Q: The target is a bacterial DNA-binding protein.

Target sequence: MNKSELISEMAKNMNSKKEAEAALDSLLATVTQGLKKGDKITLTGFGTFKVSKRKARTGRNPRTGEAIKIKARKVPQFTAGKALKASVV

Starting minibinder: MSKRLAYFMIALALRVYLAFAENDLERYEAAAQVARTILEEDKANRVIDWVMSQPPGKPITTDDIERVLNQ

Here is the predicted structure of the unmutated complex.
């Protein structure tokens, strides 16, 4: 059973918000730790979590419109899989 | 993939990306990057707006995503 199959089974078998939240927290922690180590995590059918380097730039605060300087740093980048996209049309 | 699983996966992706955000602009960019890569424009905008209306640090759940997308 691959990661996608495990996640699918978890979602089908969750009968409470507490169980779903615990599963989400565990997966979040696992993905985050992998990304901190520079790993790319691919969940076939769902998508890919990876880290990209963002260059320094000037952006706008979406709440106030004020210009802000954004420092260069690593950020996570998500690429969605076809099955995920199709499920939410 | 079932809609419930898809909602779960959207909530997961948002929580992963929002965990790295250090300010409101980064929260917006993270929410937009996730929502726009998965959802059509009108649905993506609903999710982005909802995320920005929430207190930072509040967990995003599958039920939240289902509620927002079925409004």
């Amino acid at each position: 059973m691959n990661k996608s199959e495990l996640i699918s089974e978890m979602a089908k078998n969750m009968n409470s918000k507490k169980e779903a939240e615990a599963a989400l927290d565990s997966l979040l922690a696992t993905v985050t730790q992998g990304l901190k180590k520079g790993d790319k995590i691919t969940l076939t059918g769902f998508g890919t979590f990876k880290v990209s380097k963002r260059k320094a730039r000037t952006g706008r605060n979406p709440r106030t419109g004020e210009a802000i300087k954004i420092k260069a740093r690593k950020v996570p980048q998500f690429t969605a899989g076809k099955a995920l996209k199709a499920s939410v049309v | 993939m079932s809609k419930r699983l898809a909602y779960f996966m959207i909530a997961l992706a948002l929580r992963v990306y929002l965990a790295f955000a250090e300010n409101d602009l980064e929260r917006y960019e993270a929410a937009a990057q996730v929502a726009r890569t998965i959802l059509e424009e009108d649905k993506a905008n609903r999710v982005i707006d909802w995320v920005m209306s929430q207190p930072p640090g509040k967990p995003i759940t599958t039920d939240d995503i289902e509620r927002v997308l079925n409004q």

A: All structures and binding effects here are model predictions, so experiments might show something different.

Q: The first round changes T to I at position 62, in the binder's fourth helix. What happens?

A: Predicted binding is improved, and this design becomes the incumbent, the base for further mutations. Threonine has no lasting contact with the target, whereas isoleucine rests against target A20 and makes a backbone hydrogen bond to target E21. Binder F8 also gains target M10 and M14, so the more hydrophobic residue may help seat this side of the binder.

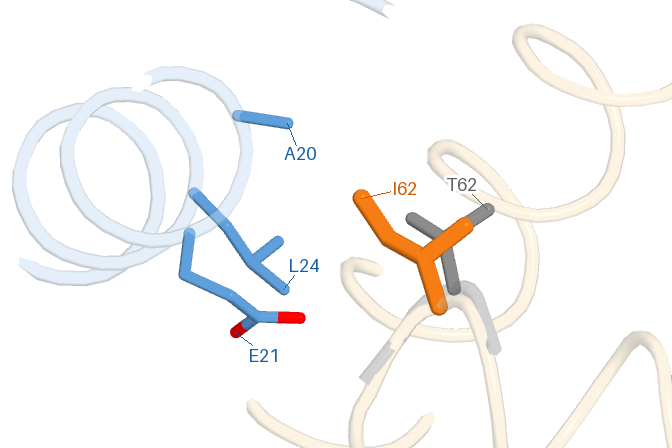
T to I at position 62, with the old side chain gray, the new one orange, and target A20, E21 and L24 blue. In every panel, a dashed line is a polar contact in that particular model; the discussion ignores those that don't recur across predictions.

Q: What about Q to N at position 33, in helix 2?

A: Predicted affinity decreases, so glutamine stays. It lies against target Q77 and F78 and hydrogen bonds to the F78 backbone. Asparagine, one carbon shorter, only grazes target P76, suggesting that its amide cannot span the gap.

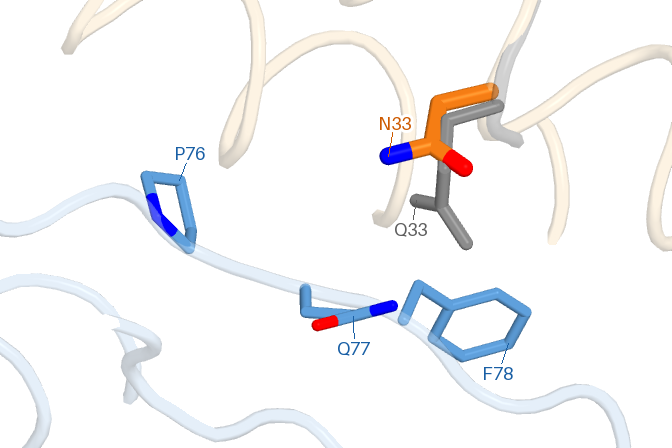
Q to N at position 33, with target P76, Q77 and F78.

Q: And E to P at position 40, in the loop after helix 2?

A: This is predicted to be helpful and is carried forward. Glutamate has no stable partner, while proline touches target V89 and may also stiffen the loop. The gain comes despite lost polar contacts elsewhere, including those from binder R15 to target E21 and from binder Q33 to target F78.

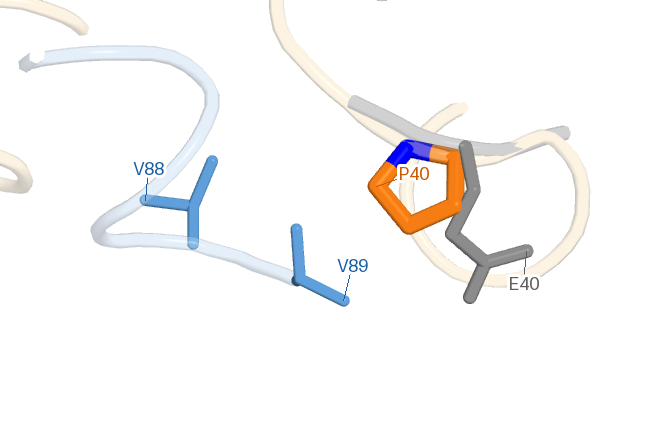
E to P at position 40, with target V88 and V89.

Q: How does T to N at position 37, in helix 2, fare?

A: Predicted binding is reduced, and the incumbent stands. Threonine lightly brushes target F78, A80 and K85; asparagine hydrogen bonds to the A80 backbone. However, binder P40 loses target V89, so accommodating the new bond may disturb the neighbouring loop.

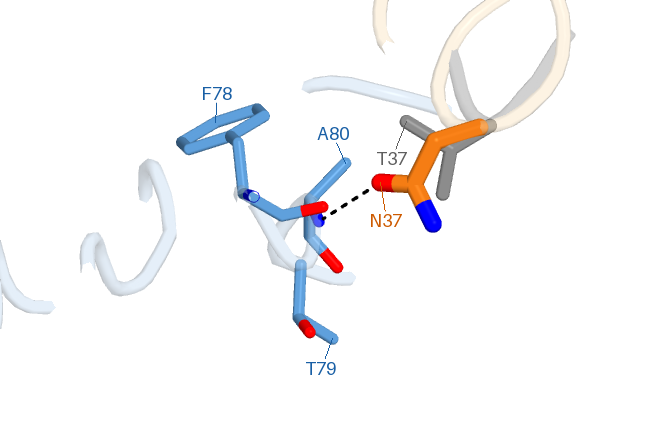
T to N at position 37, with target F78, T79 and A80.

Q: What does Y to E at position 17, in helix 1, do?

A: Predicted affinity increases greatly, giving a new incumbent. Glutamate gives up tyrosine's packing against target F78 but keeps the hydrogen bond to its backbone and the contacts with target P76 and Q77. Elsewhere, binder M9 reaches F78, binder E22 forms a salt bridge with target R73, and binder D24 hydrogen bonds to target N61. Removing the bulky ring plausibly lets the surfaces settle together.

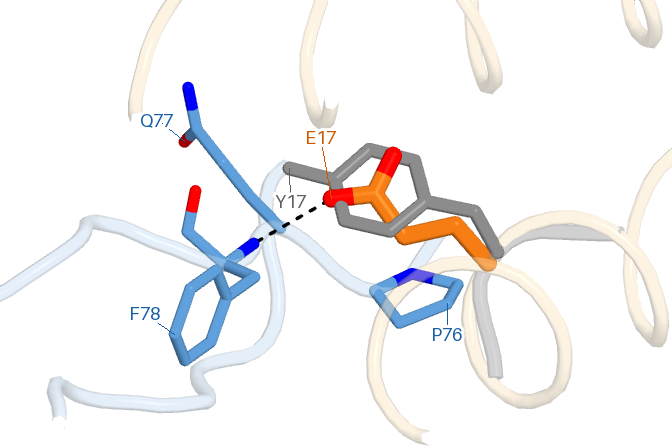
Y to E at position 17, with target P76, Q77 and F78.

Q: What comes of L to F at position 12, also in helix 1?

A: It is predicted to be harmful, so leucine remains. Leucine already sits among target L24, L27, L28 and F49. Phenylalanine keeps these and adds target V31, so the contacts alone don't explain the result; perhaps the rigid ring fits less comfortably.

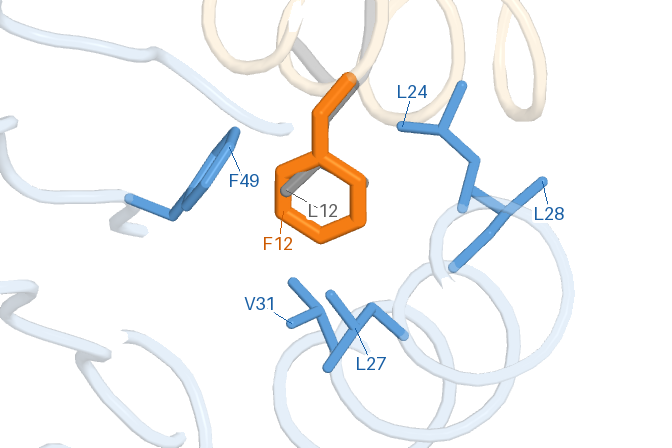
L to F at position 12, with target L24, L27, L28, V31 and F49.

Q: And L to I at position 5, near the start of that helix?

A: Predicted binding is essentially unchanged, and the incumbent keeps leucine. Isoleucine holds on to target F46 but loses target M10, a contact that seems dispensable at this position.

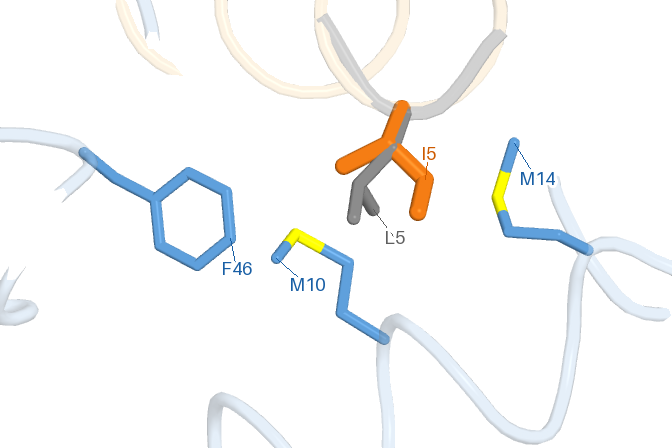
L to I at position 5, with target M10, M14 and F46.

Q: This round changes E to F at position 17. What is the result?

A: Predicted affinity decreases sharply, so glutamate stays. Phenylalanine touches target F49 and F78 as well as P76 and Q77, but its side chain cannot hydrogen bond to the F78 backbone. Binder M9 and V16 also lose contacts. Since both aromatic residues fare much worse than glutamate, the site appears to prefer a slimmer, polar group.

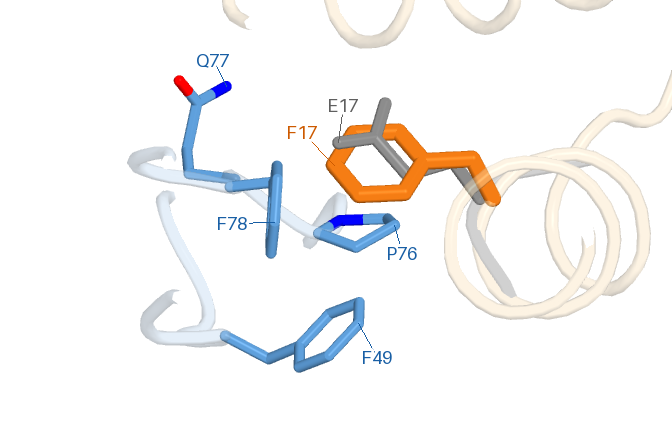
E to F at position 17, with target F49, P76, Q77 and F78.

Q: How about R to E at position 15, in helix 1?

A: The mutation is predicted to be very harmful and is dropped. Arginine forms salt bridges with target E21 and D25 while lying along target L24 and L28. Glutamate maintains none of these contacts, and the two acidic residues probably repel it.

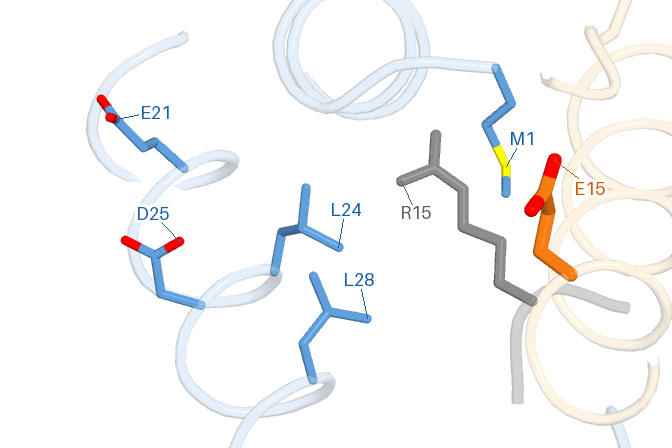
R to E at position 15, with target E21, L24, D25 and L28.

Q: What follows from A to S at position 6, in the same helix?

A: It is predicted to be harmless, but offers no clear gain and is not kept. Alanine skims target L84, S87 and V88, while serine hydrogen bonds to S87. That bond may merely repay the cost of taking the hydroxyl away from water.

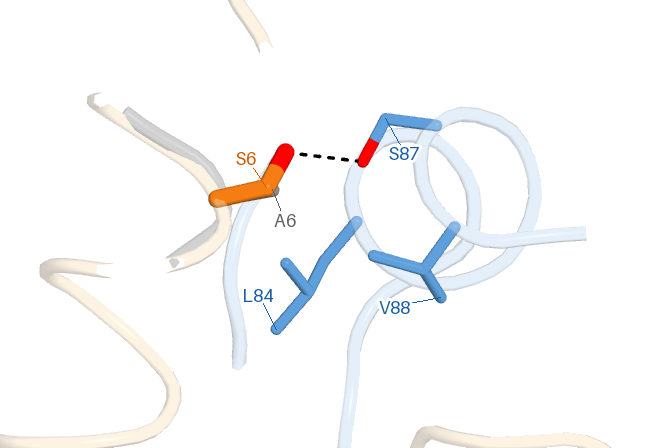
A to S at position 6, with target L84, S87 and V88.

Q: And F to W at position 8, again in helix 1?

A: Predicted binding is reduced, leaving phenylalanine in place. Both rings contact target M10, M14, A23, L24 and L27, and tryptophan adds a hydrogen bond to the backbone of target A20. Yet binder L5 and M9 both lose target M10, so the larger ring may fit at its neighbours' expense.

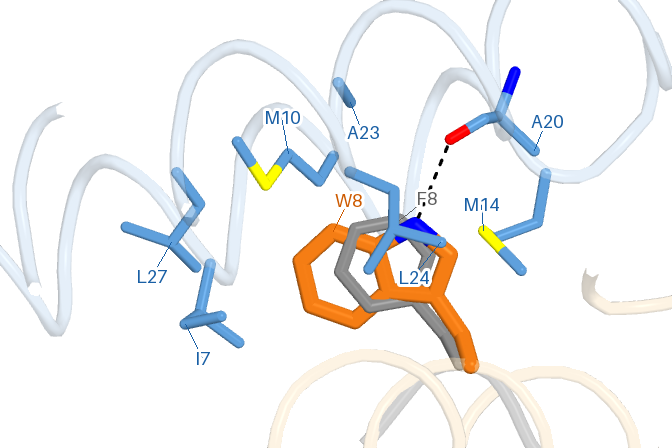
F to W at position 8, with target M10, M14, A20, A23, L24 and L27.

Q: What happens with R to F at position 15?

A: Predicted affinity decreases steeply, and arginine is retained. Of arginine's partners, phenylalanine keeps only target L28, giving up L24 and the salt bridges to E21 and D25. Together with the glutamate round, this suggests that the position needs positive charge, which hydrophobic bulk cannot replace.

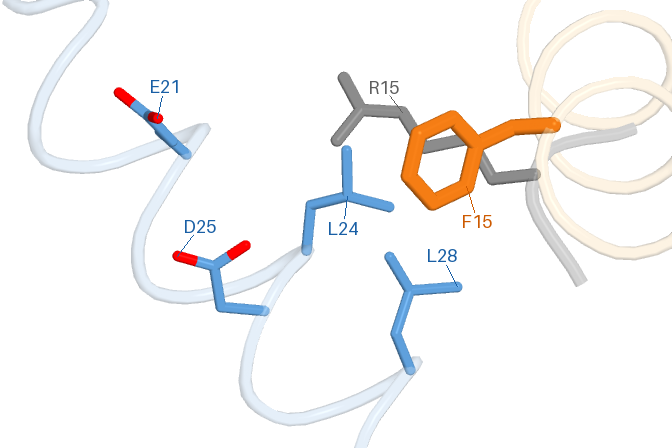
R to F at position 15, with target E21, L24, D25 and L28.

Q: How does I to K at position 38, at the end of helix 2, turn out?

A: Predicted binding is greatly reduced, so the incumbent holds. Isoleucine nestles against target F78, A80 and L84. The lysine variant cannot be placed reliably on the target, so its contacts are unknown, but burying a charge in that hydrophobic patch would probably be costly.

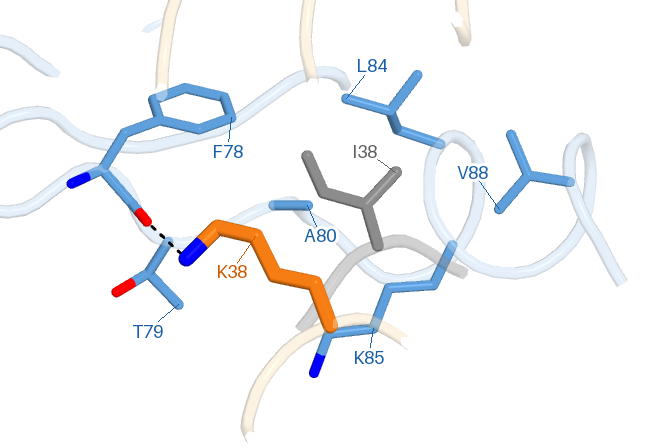
I to K at position 38, with target F78, T79, A80, L84, K85 and V88.

Q: What about R to K at position 4, early in helix 1?

A: This leaves predicted binding about unchanged, and arginine stays. Arginine leans on target M14, which lysine only just reaches, so that contact probably contributes little.

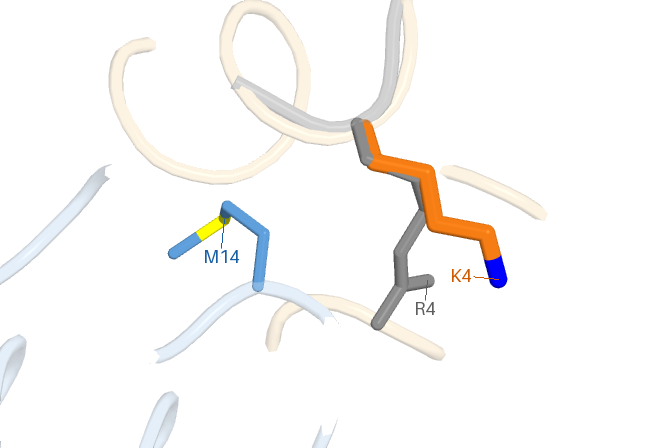
R to K at position 4, with target M14.

Q: And D to S at position 63, in helix 4?

A: The swap is predicted to be harmless, with no real advantage, so aspartate remains. Its salt bridge to target K17 gives way to hydrogen bonds between serine and target E21, while binder E66 takes over the pairing with K17. The exchanges appear to balance.

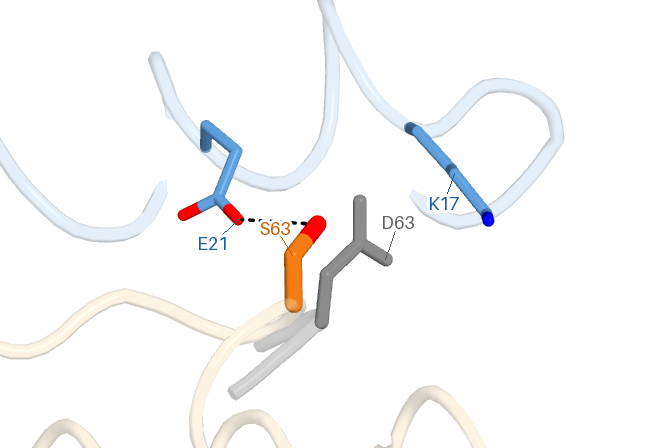
D to S at position 63, with target K17 and E21.

Q: What does A to G at position 13, in the middle of helix 1, do?

A: It is predicted to be strongly harmful and is discarded. Alanine's methyl group fits against target F49 and F78, which glycine scarcely contacts, and binder F8, M9 and T37 lose contacts too. Glycine probably leaves a cavity and may also loosen the helix.

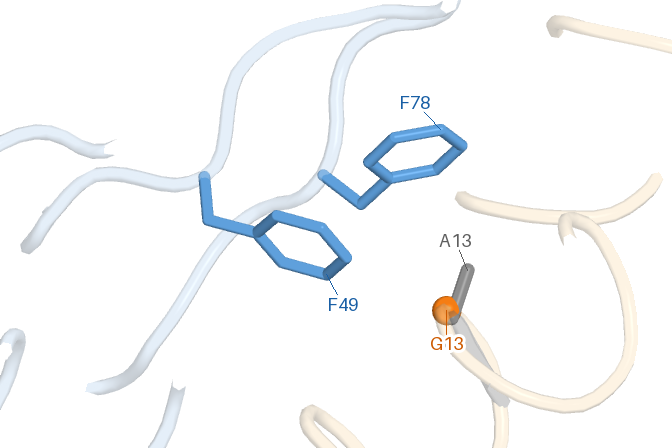
A to G at position 13, with target F49 and F78.

Q: How does Q to M at position 33 compare with the incumbent?

A: Predicted affinity decreases, and glutamine is kept. Methionine reaches target Q77 and F78 but lacks glutamine's hydrogen bond to the F78 backbone, and binder E17 loses its own bond there. Alongside the asparagine round, this suggests that both length and a polar tip matter.

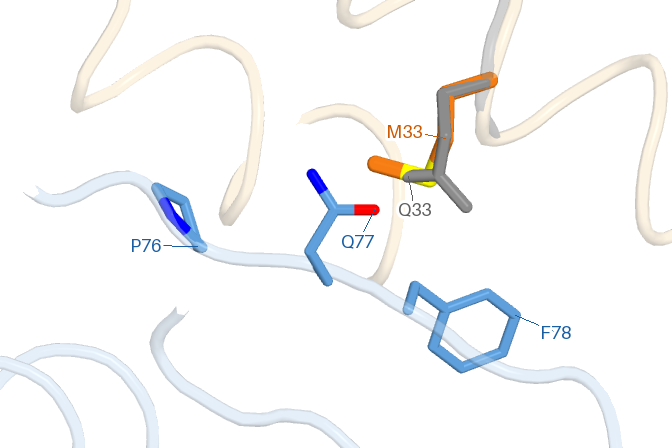
Q to M at position 33, with target P76, Q77 and F78.

Q: And K to L at position 43, in helix 3?

A: Predicted binding is effectively unchanged, so lysine stays. It hydrogen bonds to the backbone of target V88 and V89, whereas leucine makes only glancing contact with V88. These bonds, at the very end of the target chain, are apparently worth little.

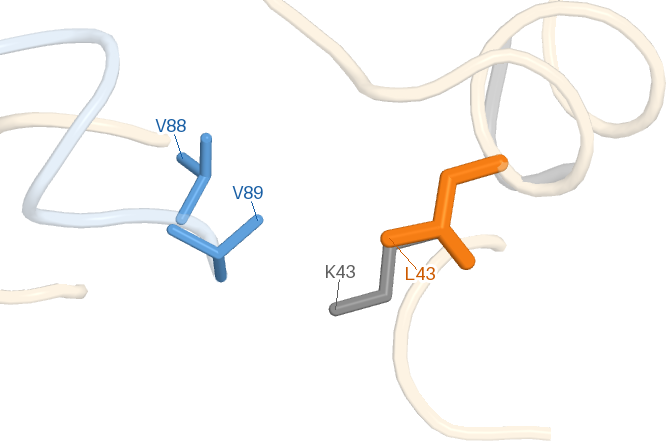
K to L at position 43, with target V88 and V89.

Q: Which design is best overall?

A: The incumbent carrying T to I at position 62, E to P at position 40 and Y to E at position 17. Its predicted binding is greatly improved over the start, and its interface is modelled with confidence.

Final sequence: MSKRLAYFMIALALRVELAFAENDLERYEAAAQVARTILPEDKANRVIDWVMSQPPGKPITIDDIERVLNQ

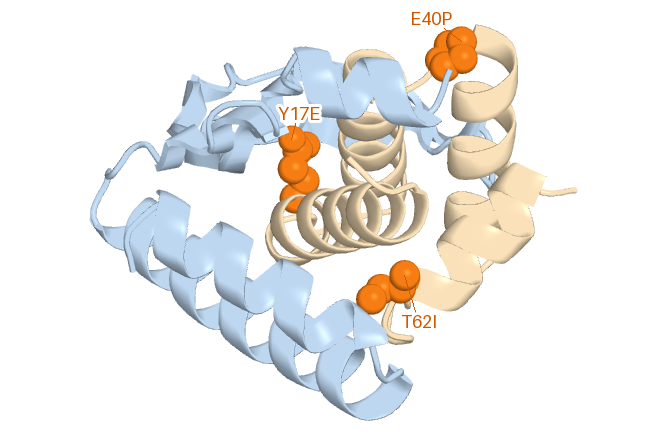
The whole final complex, with the target pale blue, the binder pale orange and the side chains that differ from the start as orange spheres.

Q: What does this target want from a binder?

A: The predictions favor a closely fitted hydrophobic centre: binder F8 and L12 against the target helix bearing L24 and L27, a small A13 against target F49 and F78, and a nonpolar I38 beside target F78 and L84.

Around that centre, they favor a long, positive side chain at binder position 15, facing target E21 and D25, and slim polar side chains at 17 and 33, here glutamate and glutamine, long enough to reach the target F78 backbone. Isoleucine at 62 and proline at 40 are predicted to help at the edges, while binder positions 4, 5, 6, 43 and 63 tolerate the substitutions tried.

The predictions argue against larger rings at binder positions 8 and 12, glycine at 13, losing the positive charge at 15, aromatics at 17, a shorter or nonpolar residue at 33, asparagine at 37 and lysine at 38. An added contact or hydrogen bond is not enough to raise predicted affinity, especially when neighbouring residues lose theirs.